A minibinder against dihydrofolate reductase

The starting design was a helical minibinder of 66 residues, set against the folate-pathway enzyme dihydrofolate reductase. Every structure and outcome described here was computed, and none rests on a binding measurement.

Target sequence: MKLALIVAASKNEVIGVNGEIPWHIPEDFKWFKEKTLGHPVIMGRKTWESIGRPLPGRLNIVVSSTMTRGHENIIVVPTLQAGIKLAEEQGAEKAFVIGGERMYHEARPWVNDIYLTQVDTLVEYTAGADVAKFPIRHQFPPVHWRLQSGVKGVTQAERNPGLGYELQHWVRR

Starting design: MSEEEEMEYMKKELEKTKDGGEKREYLYRFFLMNIKLLKKFKKEGDEEDYKRMWKYVKKLFKALKQ

This is the structural model for those sequences.
């Protein structure tokens, strides 16, 4: 089975502020669905709580050592490795880690593909904000990762008019 | 012959063996939800999502049958 990460990050490597995504890019939601539909998705507890409901058409696996069953349509596992094993047992050829920051970090030894939405903005936040990051250069250095494709766009969303983005697929060298 | 007939066949086959604990019952319910989603994609003419979900439903069937 292959393991991938899928993530949207700002130019300053922010993926969330106070449990929320600091932009609205419908094209990224479409990209996310196109990549993940029909595959298991693996997430940490904070990401599950932020989504608030199971993603349709995907086996939702939540990694937590302390969480009891929080919803009838998710599976809680104690570790990332247990989540990967569960996906394999269900016959998955590919599974996606969809966040958050800790899960992306823990997944590094097993990841072969990164689906990165590079959002063309710098995210500002106040001191004391709960900020989640994806430190791309440190975790996935270009010497070991090759950009296989990139598609640039500008969102048509009213909330972020003119916001640029690039849908990138990185593969391990 | 038809994909709808295959769906009903798979549902009936899994009904015979759905007893297998809380985890298996959960995965069977997940399978049924994906059958509903397949029918939605076909009705809406979403061919690409339909094809991906059809493959996924067949993999789930094979895994649950074991």
């Amino acid at each position: 089975m292959k393991l991938a990460l899928i993530v949207a990050a700002s130019k300053n490597e922010v993926i969330g502020v106070n449990g929320e995504i600091p932009w609205h890019i419908p094209e990224d939601f479409k990209w996310f669905k196109e990549k993940t539909l029909g595959h298991p998705v693996i997430m940490g507890r904070k990401t599950w709580e932020s989504i608030g409901r199971p993603l349709p058409g995907r086996l939702n696996i939540v990694v937590s050592s302390t969480m009891t069953r929080g919803h009838e349509n998710i599976i809680v596992v104690p570790t990332l490795q247990a989540g990967i094993k569960l996906a394999e047992e269900q016959g998955a050829e590919k599974a996606f880690v969809i966040g958050g920051e800790r899960m992306y970090h823990e997944a590094r030894p097993w990841v072969n593909d990164i689906y990165l939405t590079q959002v063309d903005t710098l995210v500002e936040y106040t001191a004391g904000a709960d900020v989640a990051k994806f430190p791309i250069r440190h975790q996935f250095p270009p010497v070991h990762w090759r950009l296989q494709s990139g598609v640039k766009g500008v969102t048509q969303a009213e909330r972020n008019p003119g916001l640029g983005y690039e849908l990138q697929h990185w593969v391990r060298r | 012959m038809s994909e709808e007939e295959e769906m009903e066949y798979m549902k009936k086959e899994l009904e015979k063996t759905k007893d297998g604990g809380e985890k298996r019952e959960y995965l069977y319910r997940f399978f049924l939800m994906n059958i509903k989603l397949l029918k939605k994609f076909k009705k809406e003419g979403d061919e690409e999502d339909y094809k991906r979900m059809w493959k996924y439903v067949k993999k789930l069937f094979k895994a649950l049958k074991q």

The binder lay with its second and third helices across a surface made largely of loops. From helix 2, Leu27 packed against the target's Leu59, Ile75 and Gln90, Phe30 against its Arg58 and Leu59, and Leu37 against its Pro56. Binder Tyr26, Arg29 and Met33 faced the target loop running from Arg69 to Asn73. From helix 3, Met53 and Tyr56 covered the target's Gly57, and Ala63 rested on its Gln90. Salt bridges joined binder Lys23, Asp49 and Lys59 to target Glu89, Lys33 and Glu93, respectively.

Each variant carried substitutions in the binder and was compared with the working design, the best one up to that point.

Variant 1. Changing asparagine 34 to glutamine, arginine 52 to lysine and lysine 55 to arginine made the binder more likely to bind, by the model, and all three were carried forward. In helix 2, Asn34 had only grazed the target's Gly57, whereas the longer Gln34 hydrogen-bonded to its backbone. In helix 3, Lys52 kept the arginine's hydrogen bond to the backbone of target Glu34 but shifted its packing from that residue to target Leu37. Neither residue at position 55 engaged the target steadily, and binder Arg29 lost its bond to the backbone of target Glu72. The glutamine's reach was a plausible source of the gain, though no substitution was tested separately.

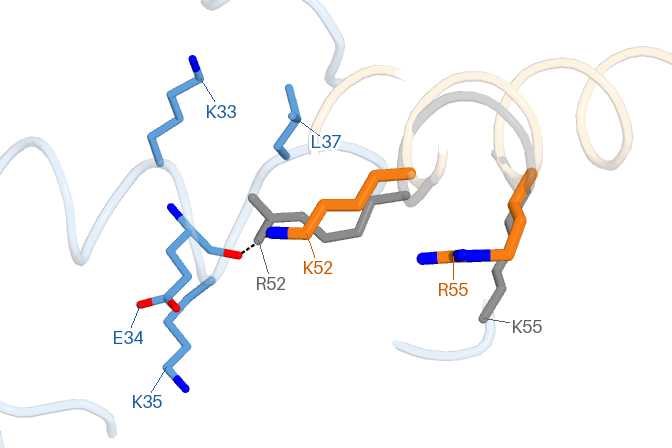
Arginine 52 to lysine and lysine 55 to arginine, with old side chains in gray, new ones in orange, and target Lys33, Glu34, Lys35 and Leu37 in blue. Each close-up shows one of several predicted models, with close polar atoms joined by dashes; some don't hold up in repeat predictions, and the text doesn't count them.

Variant 2. With methionine 33 to arginine, the model judged binding more likely, and this became the working design. The methionine, in helix 2, had simply packed against target Asn73. Arginine kept that packing and added a hydrogen bond to the same residue. A long side chain with a polar tip probably suited this polar loop better than a hydrophobic one.

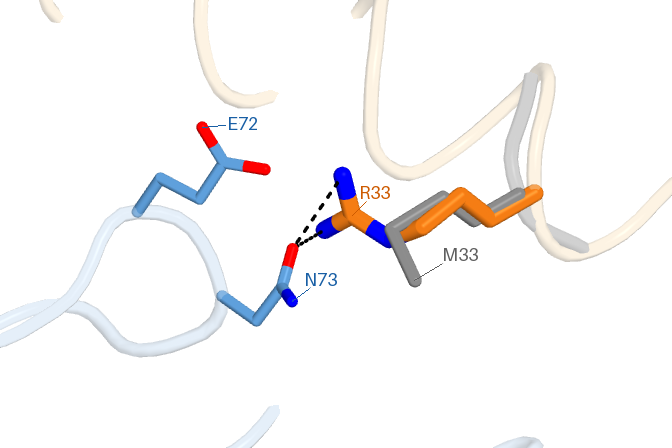
Methionine 33 to arginine, beside target Glu72 and Asn73.

Variant 3. Leucine 64 to phenylalanine left the design far less likely to bind in the model. Leu64, near the end of helix 3, had made only glancing contact with target Gln90, yet with phenylalanine the binder could not be placed reliably. So small a contact did not explain the loss. The leucine may have mattered to the packing of the binder's own helices.

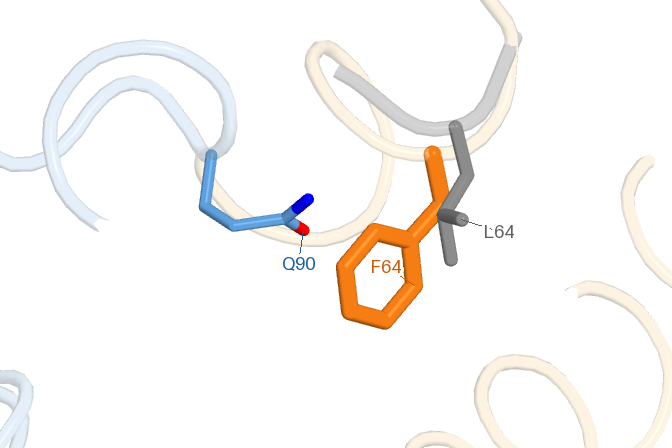
Leucine 64 to phenylalanine, near target Gln90.

Variant 4. Predicted binding also became far less likely with leucine 37 to alanine. The binder's Leu37 had reached from helix 2 to the ring of target Pro56, a natural partner for a nonpolar side chain. With alanine, no dependable arrangement of the complex emerged. A methyl group was presumably too short to cover the proline.

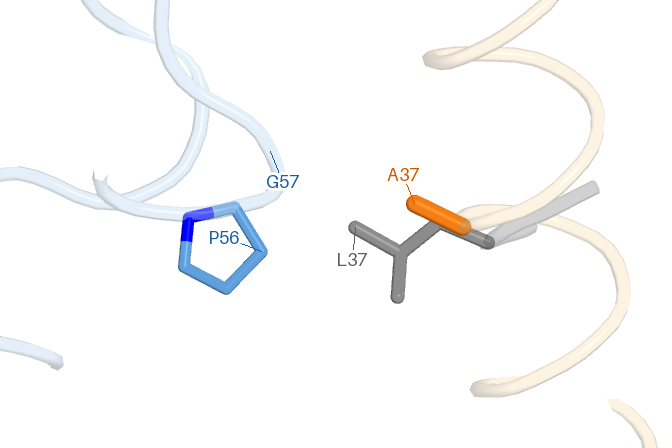
Leucine 37 to alanine in the binder, with target Pro56 and Gly57.

Variant 5. Leucine 27 to isoleucine, alanine 63 to aspartate and leucine 64 to methionine together gave a design the model found much less likely to bind. All three original residues had met target Gln90, Leu64 only lightly, and Leu27 had also packed on target Leu59. Afterwards the binder's position was uncertain. Isoleucine branches close to the backbone, and aspartate may have put a negative charge near the target's Glu89, but the blame could not be assigned to any one change.

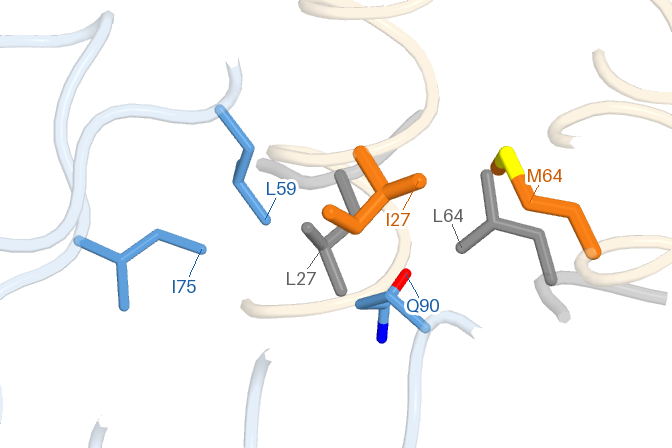
Leucine 27 to isoleucine and leucine 64 to methionine, with target Leu59, Ile75 and Gln90.

Variant 6. Combining tyrosine 56 to methionine with alanine 63 to serine made binding less likely, by the model. Tyr56 had packed on target Gly38 and Gly57 and hydrogen-bonded to the backbone of target Leu59, and methionine retained only the Gly38 contact. Ser63 still packed on target Gln90 and gained hydrogen bonds to it and to the backbone of Glu89. Those new bonds did not bring a better result, and either helix 3 substitution could have caused the decline.

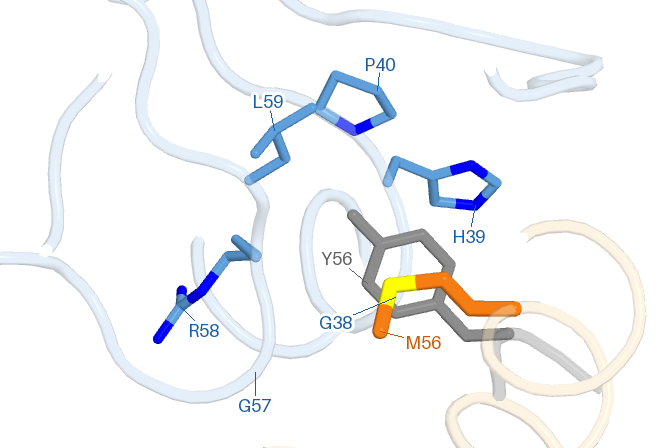
Tyrosine 56 to methionine, among target Gly38, Gly57, Arg58 and Leu59.

Variant 7. The model rated leucine 27 to methionine with alanine 63 to glutamate far less likely to bind. Leu27 had rested on target Leu59 and Gln90, and Ala63 on Gln90, but the variant found no convincing docked position. As in variant 5, a reshaped residue 27 came with an acidic residue 63, so poorer hydrophobic fit and unwelcome charge both remained possible causes.

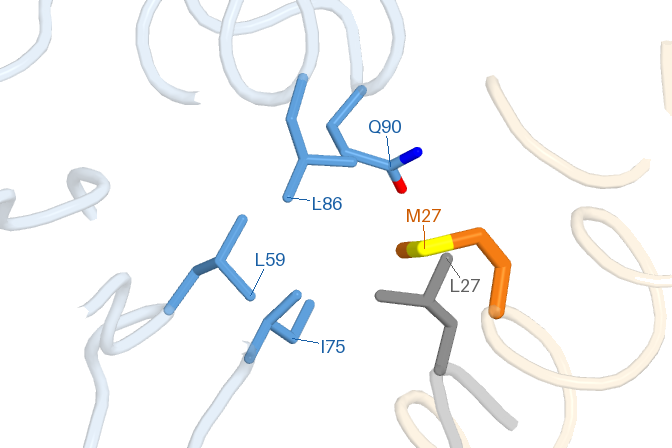
Leucine 27 to methionine, facing target Leu59, Ile75, Leu86 and Gln90.

Variant 8. When leucine 27 to isoleucine was paired with phenylalanine 30 to tyrosine, the predicted likelihood of binding fell sharply. These neighbors on helix 2 had shared target Leu59, with Phe30 also lying against target Arg58, and without them the model could not settle on a complex. Both changes were chemically conservative, which suggested that this patch had little tolerance for a shifted branch, an added hydroxyl, or the two together.

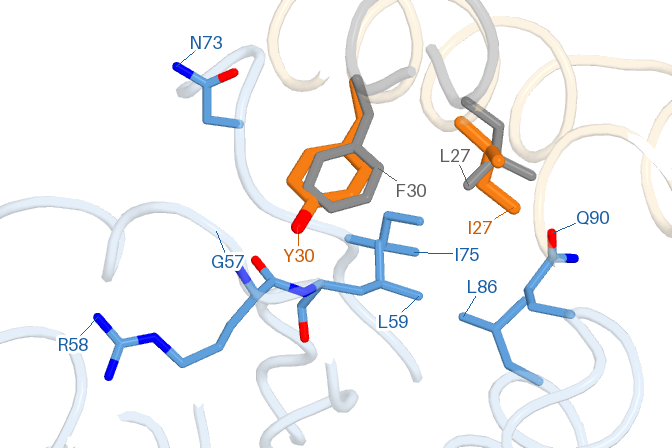
Phenylalanine 30 to tyrosine and leucine 27 to isoleucine, with target Arg58, Leu59, Ile75 and Gln90.

Variant 9. A variant carrying phenylalanine 30 to valine, arginine 33 to tryptophan and lysine 52 to methionine was far less likely to bind, according to the model. No trustworthy placement remained. Valine removed the ring that had covered target Arg58 and Leu59, and tryptophan replaced the flexible partner of target Asn73 with a bulky one. Methionine could not donate the lysine's hydrogen bond to the backbone of target Glu34. Any of these might have contributed.

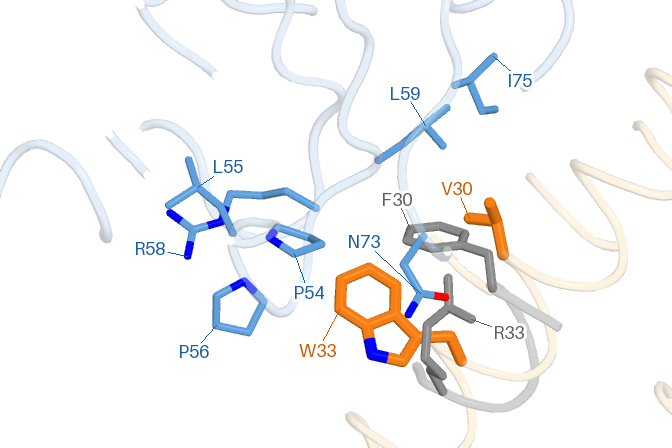
Arginine 33 to tryptophan and phenylalanine 30 to valine, near target Pro56, Arg58, Leu59 and Asn73.

Variant 10. On its own, phenylalanine 30 to methionine made modelled binding far less likely. The packing on target Arg58 and Leu59 gave way to a complex too uncertain to interpret. Since methionine is also hydrophobic, the site seemed to need the shape of a flat, rigid ring. The tyrosine in variant 8 had kept a ring, but it added a hydroxyl and came with a second substitution.

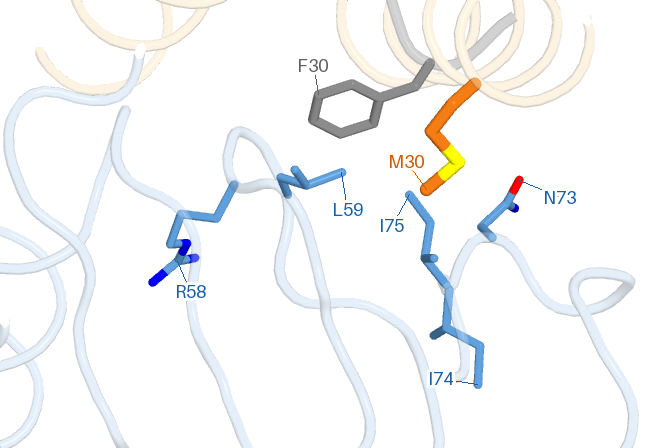
Phenylalanine 30 to methionine, with target Arg58, Leu59, Asn73 and Ile75.

Variant 11. Arginine 33 to glycine, together with leucine 60 to methionine, greatly lowered the model's likelihood of binding. Glycine gave up both the hydrogen bond and the packing with target Asn73, and Met60 in helix 3 lost the leucine's faint contact with target Gln90. The glycine was the stronger suspect, since it removed more and also tends to destabilize helices.

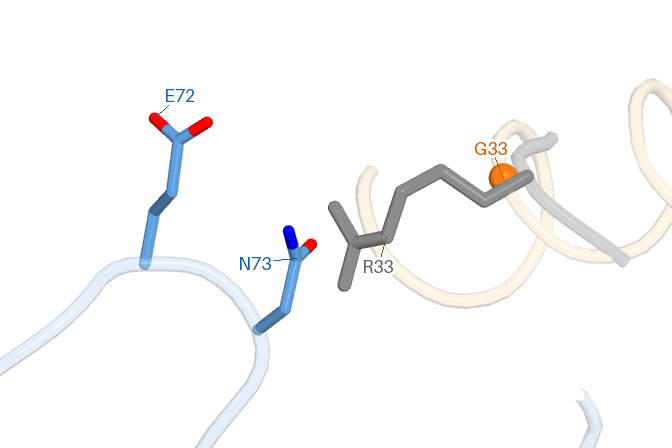
Arginine 33 to glycine, beside target Glu72 and Asn73.

Variant 12. By the model, leucine 64 to valine was far less likely to bind. The leucine's marginal contact with target Gln90 again offered no explanation for a binder that could no longer be positioned with confidence. Smaller and larger replacements had now both fared badly, suggesting that leucine's particular shape supported this end of the binder.

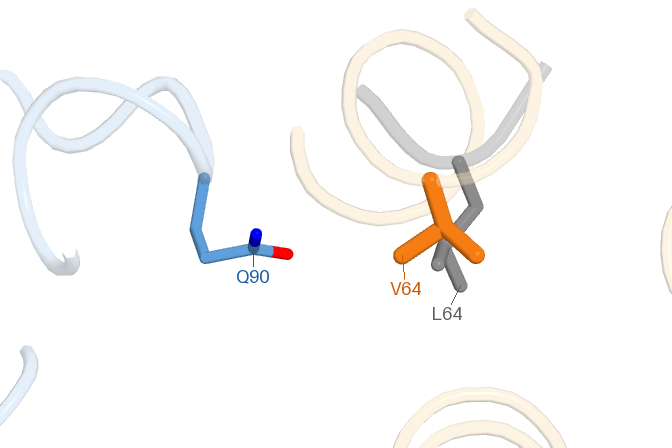
Leucine 64 to valine, near target Gln90.

Variant 13. Phenylalanine 41 to leucine and methionine 53 to leucine yielded a binder predicted to be more likely to bind, and both entered the working design. Phe41, in helix 2, had by now only brushed target Leu37, and Leu41 made no lasting contact. Leu53 kept the methionine's packing on target Gly57 but let go of target Leu37, while binder Tyr56 gained packing on target Arg58. The helices may have seated better, though the contacts did not show which substitution helped.

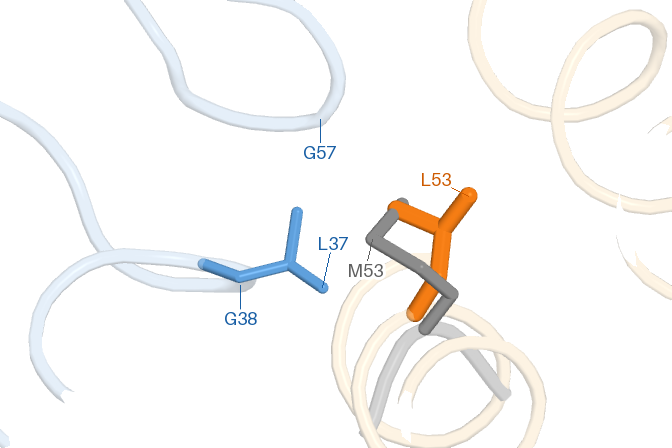
Methionine 53 to leucine, with target Leu37, Gly38 and Gly57.

Variant 14. Tyrosine 56 to methionine, this time alone, was more likely to bind in the model and was kept. The tyrosine had packed on target Gly38, Gly57 and Arg58 and hydrogen-bonded to the backbone of target Leu59, whereas methionine touched only Gly38. The contacts therefore did not account for the gain. The same substitution had been part of the decline in variant 6, so either Ser63 was responsible there, or methionine suited this position only once Leu41 and Leu53 were present.

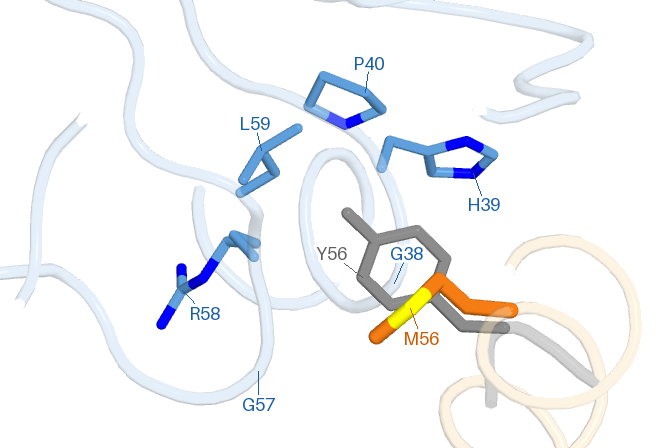
Tyrosine 56 to methionine, shown with target Gly38, Gly57, Arg58 and Leu59.

Variant 15. Lysine 59 to arginine left the predicted likelihood of binding about the same, and the lysine stayed. From helix 3, both residues packed on target Glu93 and formed a salt bridge with it. Arginine also reached target Gly91, but the bridge between binder Lys23 and target Glu89 was lost. Either positive side chain appeared to serve.

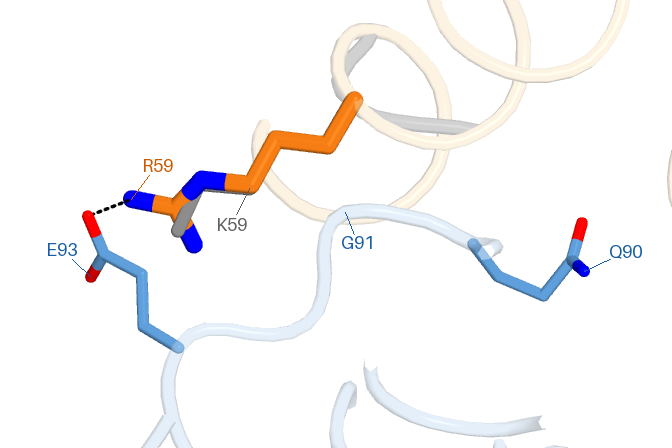
Lysine 59 to arginine, with target Gln90, Gly91 and Glu93.

Variant 16. The model found leucine 60 to methionine about as likely to bind as the working design, which was retained. Leu60 had come to pack against target Gln90, and methionine met it only lightly. This tolerance pointed further toward Gly33 as the trouble in variant 11, although the surrounding sequence had changed since then.

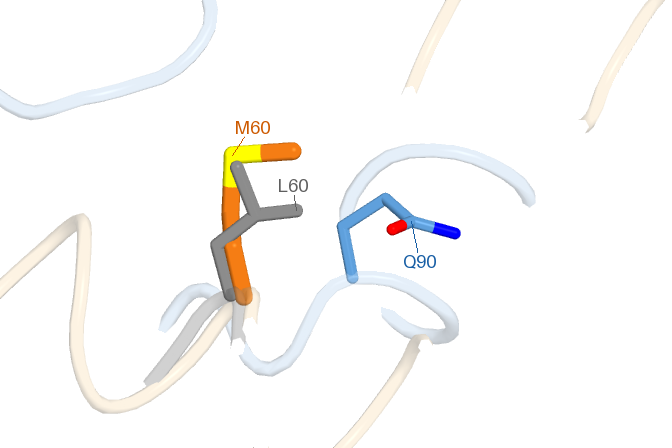
Leucine 60 to methionine, next to target Gln90.

The best design overall was variant 14, which carried Arg33, Gln34, Leu41, Lys52, Leu53, Arg55 and Met56 as its changes from the start. By the model it was far more likely to bind than the starting design, and its interface was predicted with confidence.

Final design: MSEEEEMEYMKKELEKTKDGGEKREYLYRFFLRQIKLLKKLKKEGDEEDYKKLWRMVKKLFKALKQ

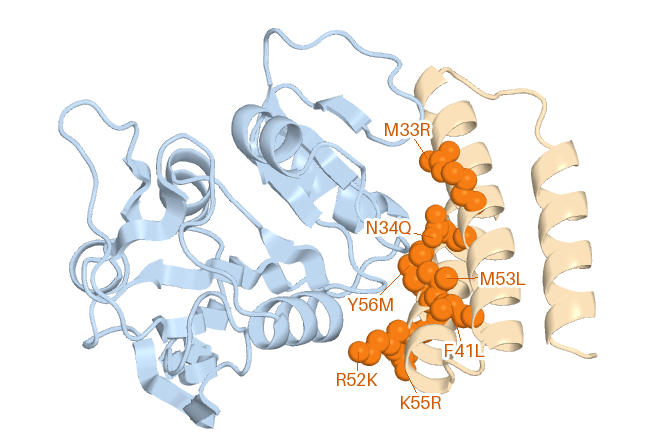
The whole final complex, with the target in pale blue, the binder in pale orange, and side chains that differ from the start as orange spheres.

Against this target, the predictions favored a closely fitted nonpolar center on helix 2, with Phe30 on the target's Arg58 and Leu59 and Leu37 on its Pro56. Binder Leu27, against target Leu59, Ile75 and Gln90, belonged to the same patch, though it was never changed alone. The target loop around Asn73 was best met by a long hydrogen-bonding residue, binder Arg33, while binder Tyr26 bonded to the backbone of target Asn73 and Ile74.

On helix 3, the favored design laid the nonpolar Leu53 and Met56 over target Gly57 and Gly38, and set Leu60 and a small Ala63 against target Gln90. Its charged partners were binder Lys23 for target Glu89, binder Asp49 for target Lys33, and lysine or arginine at binder position 59 for target Glu93, with binder Lys52 bonding to the backbone of target Glu34.

The predictions argued against replacing the binder's Phe30, shortening its Leu37, or changing its Leu64, however little that last residue touched the target. Glycine at position 33 and acidic or polar residues at position 63 also looked best avoided, though they were seen only alongside other substitutions.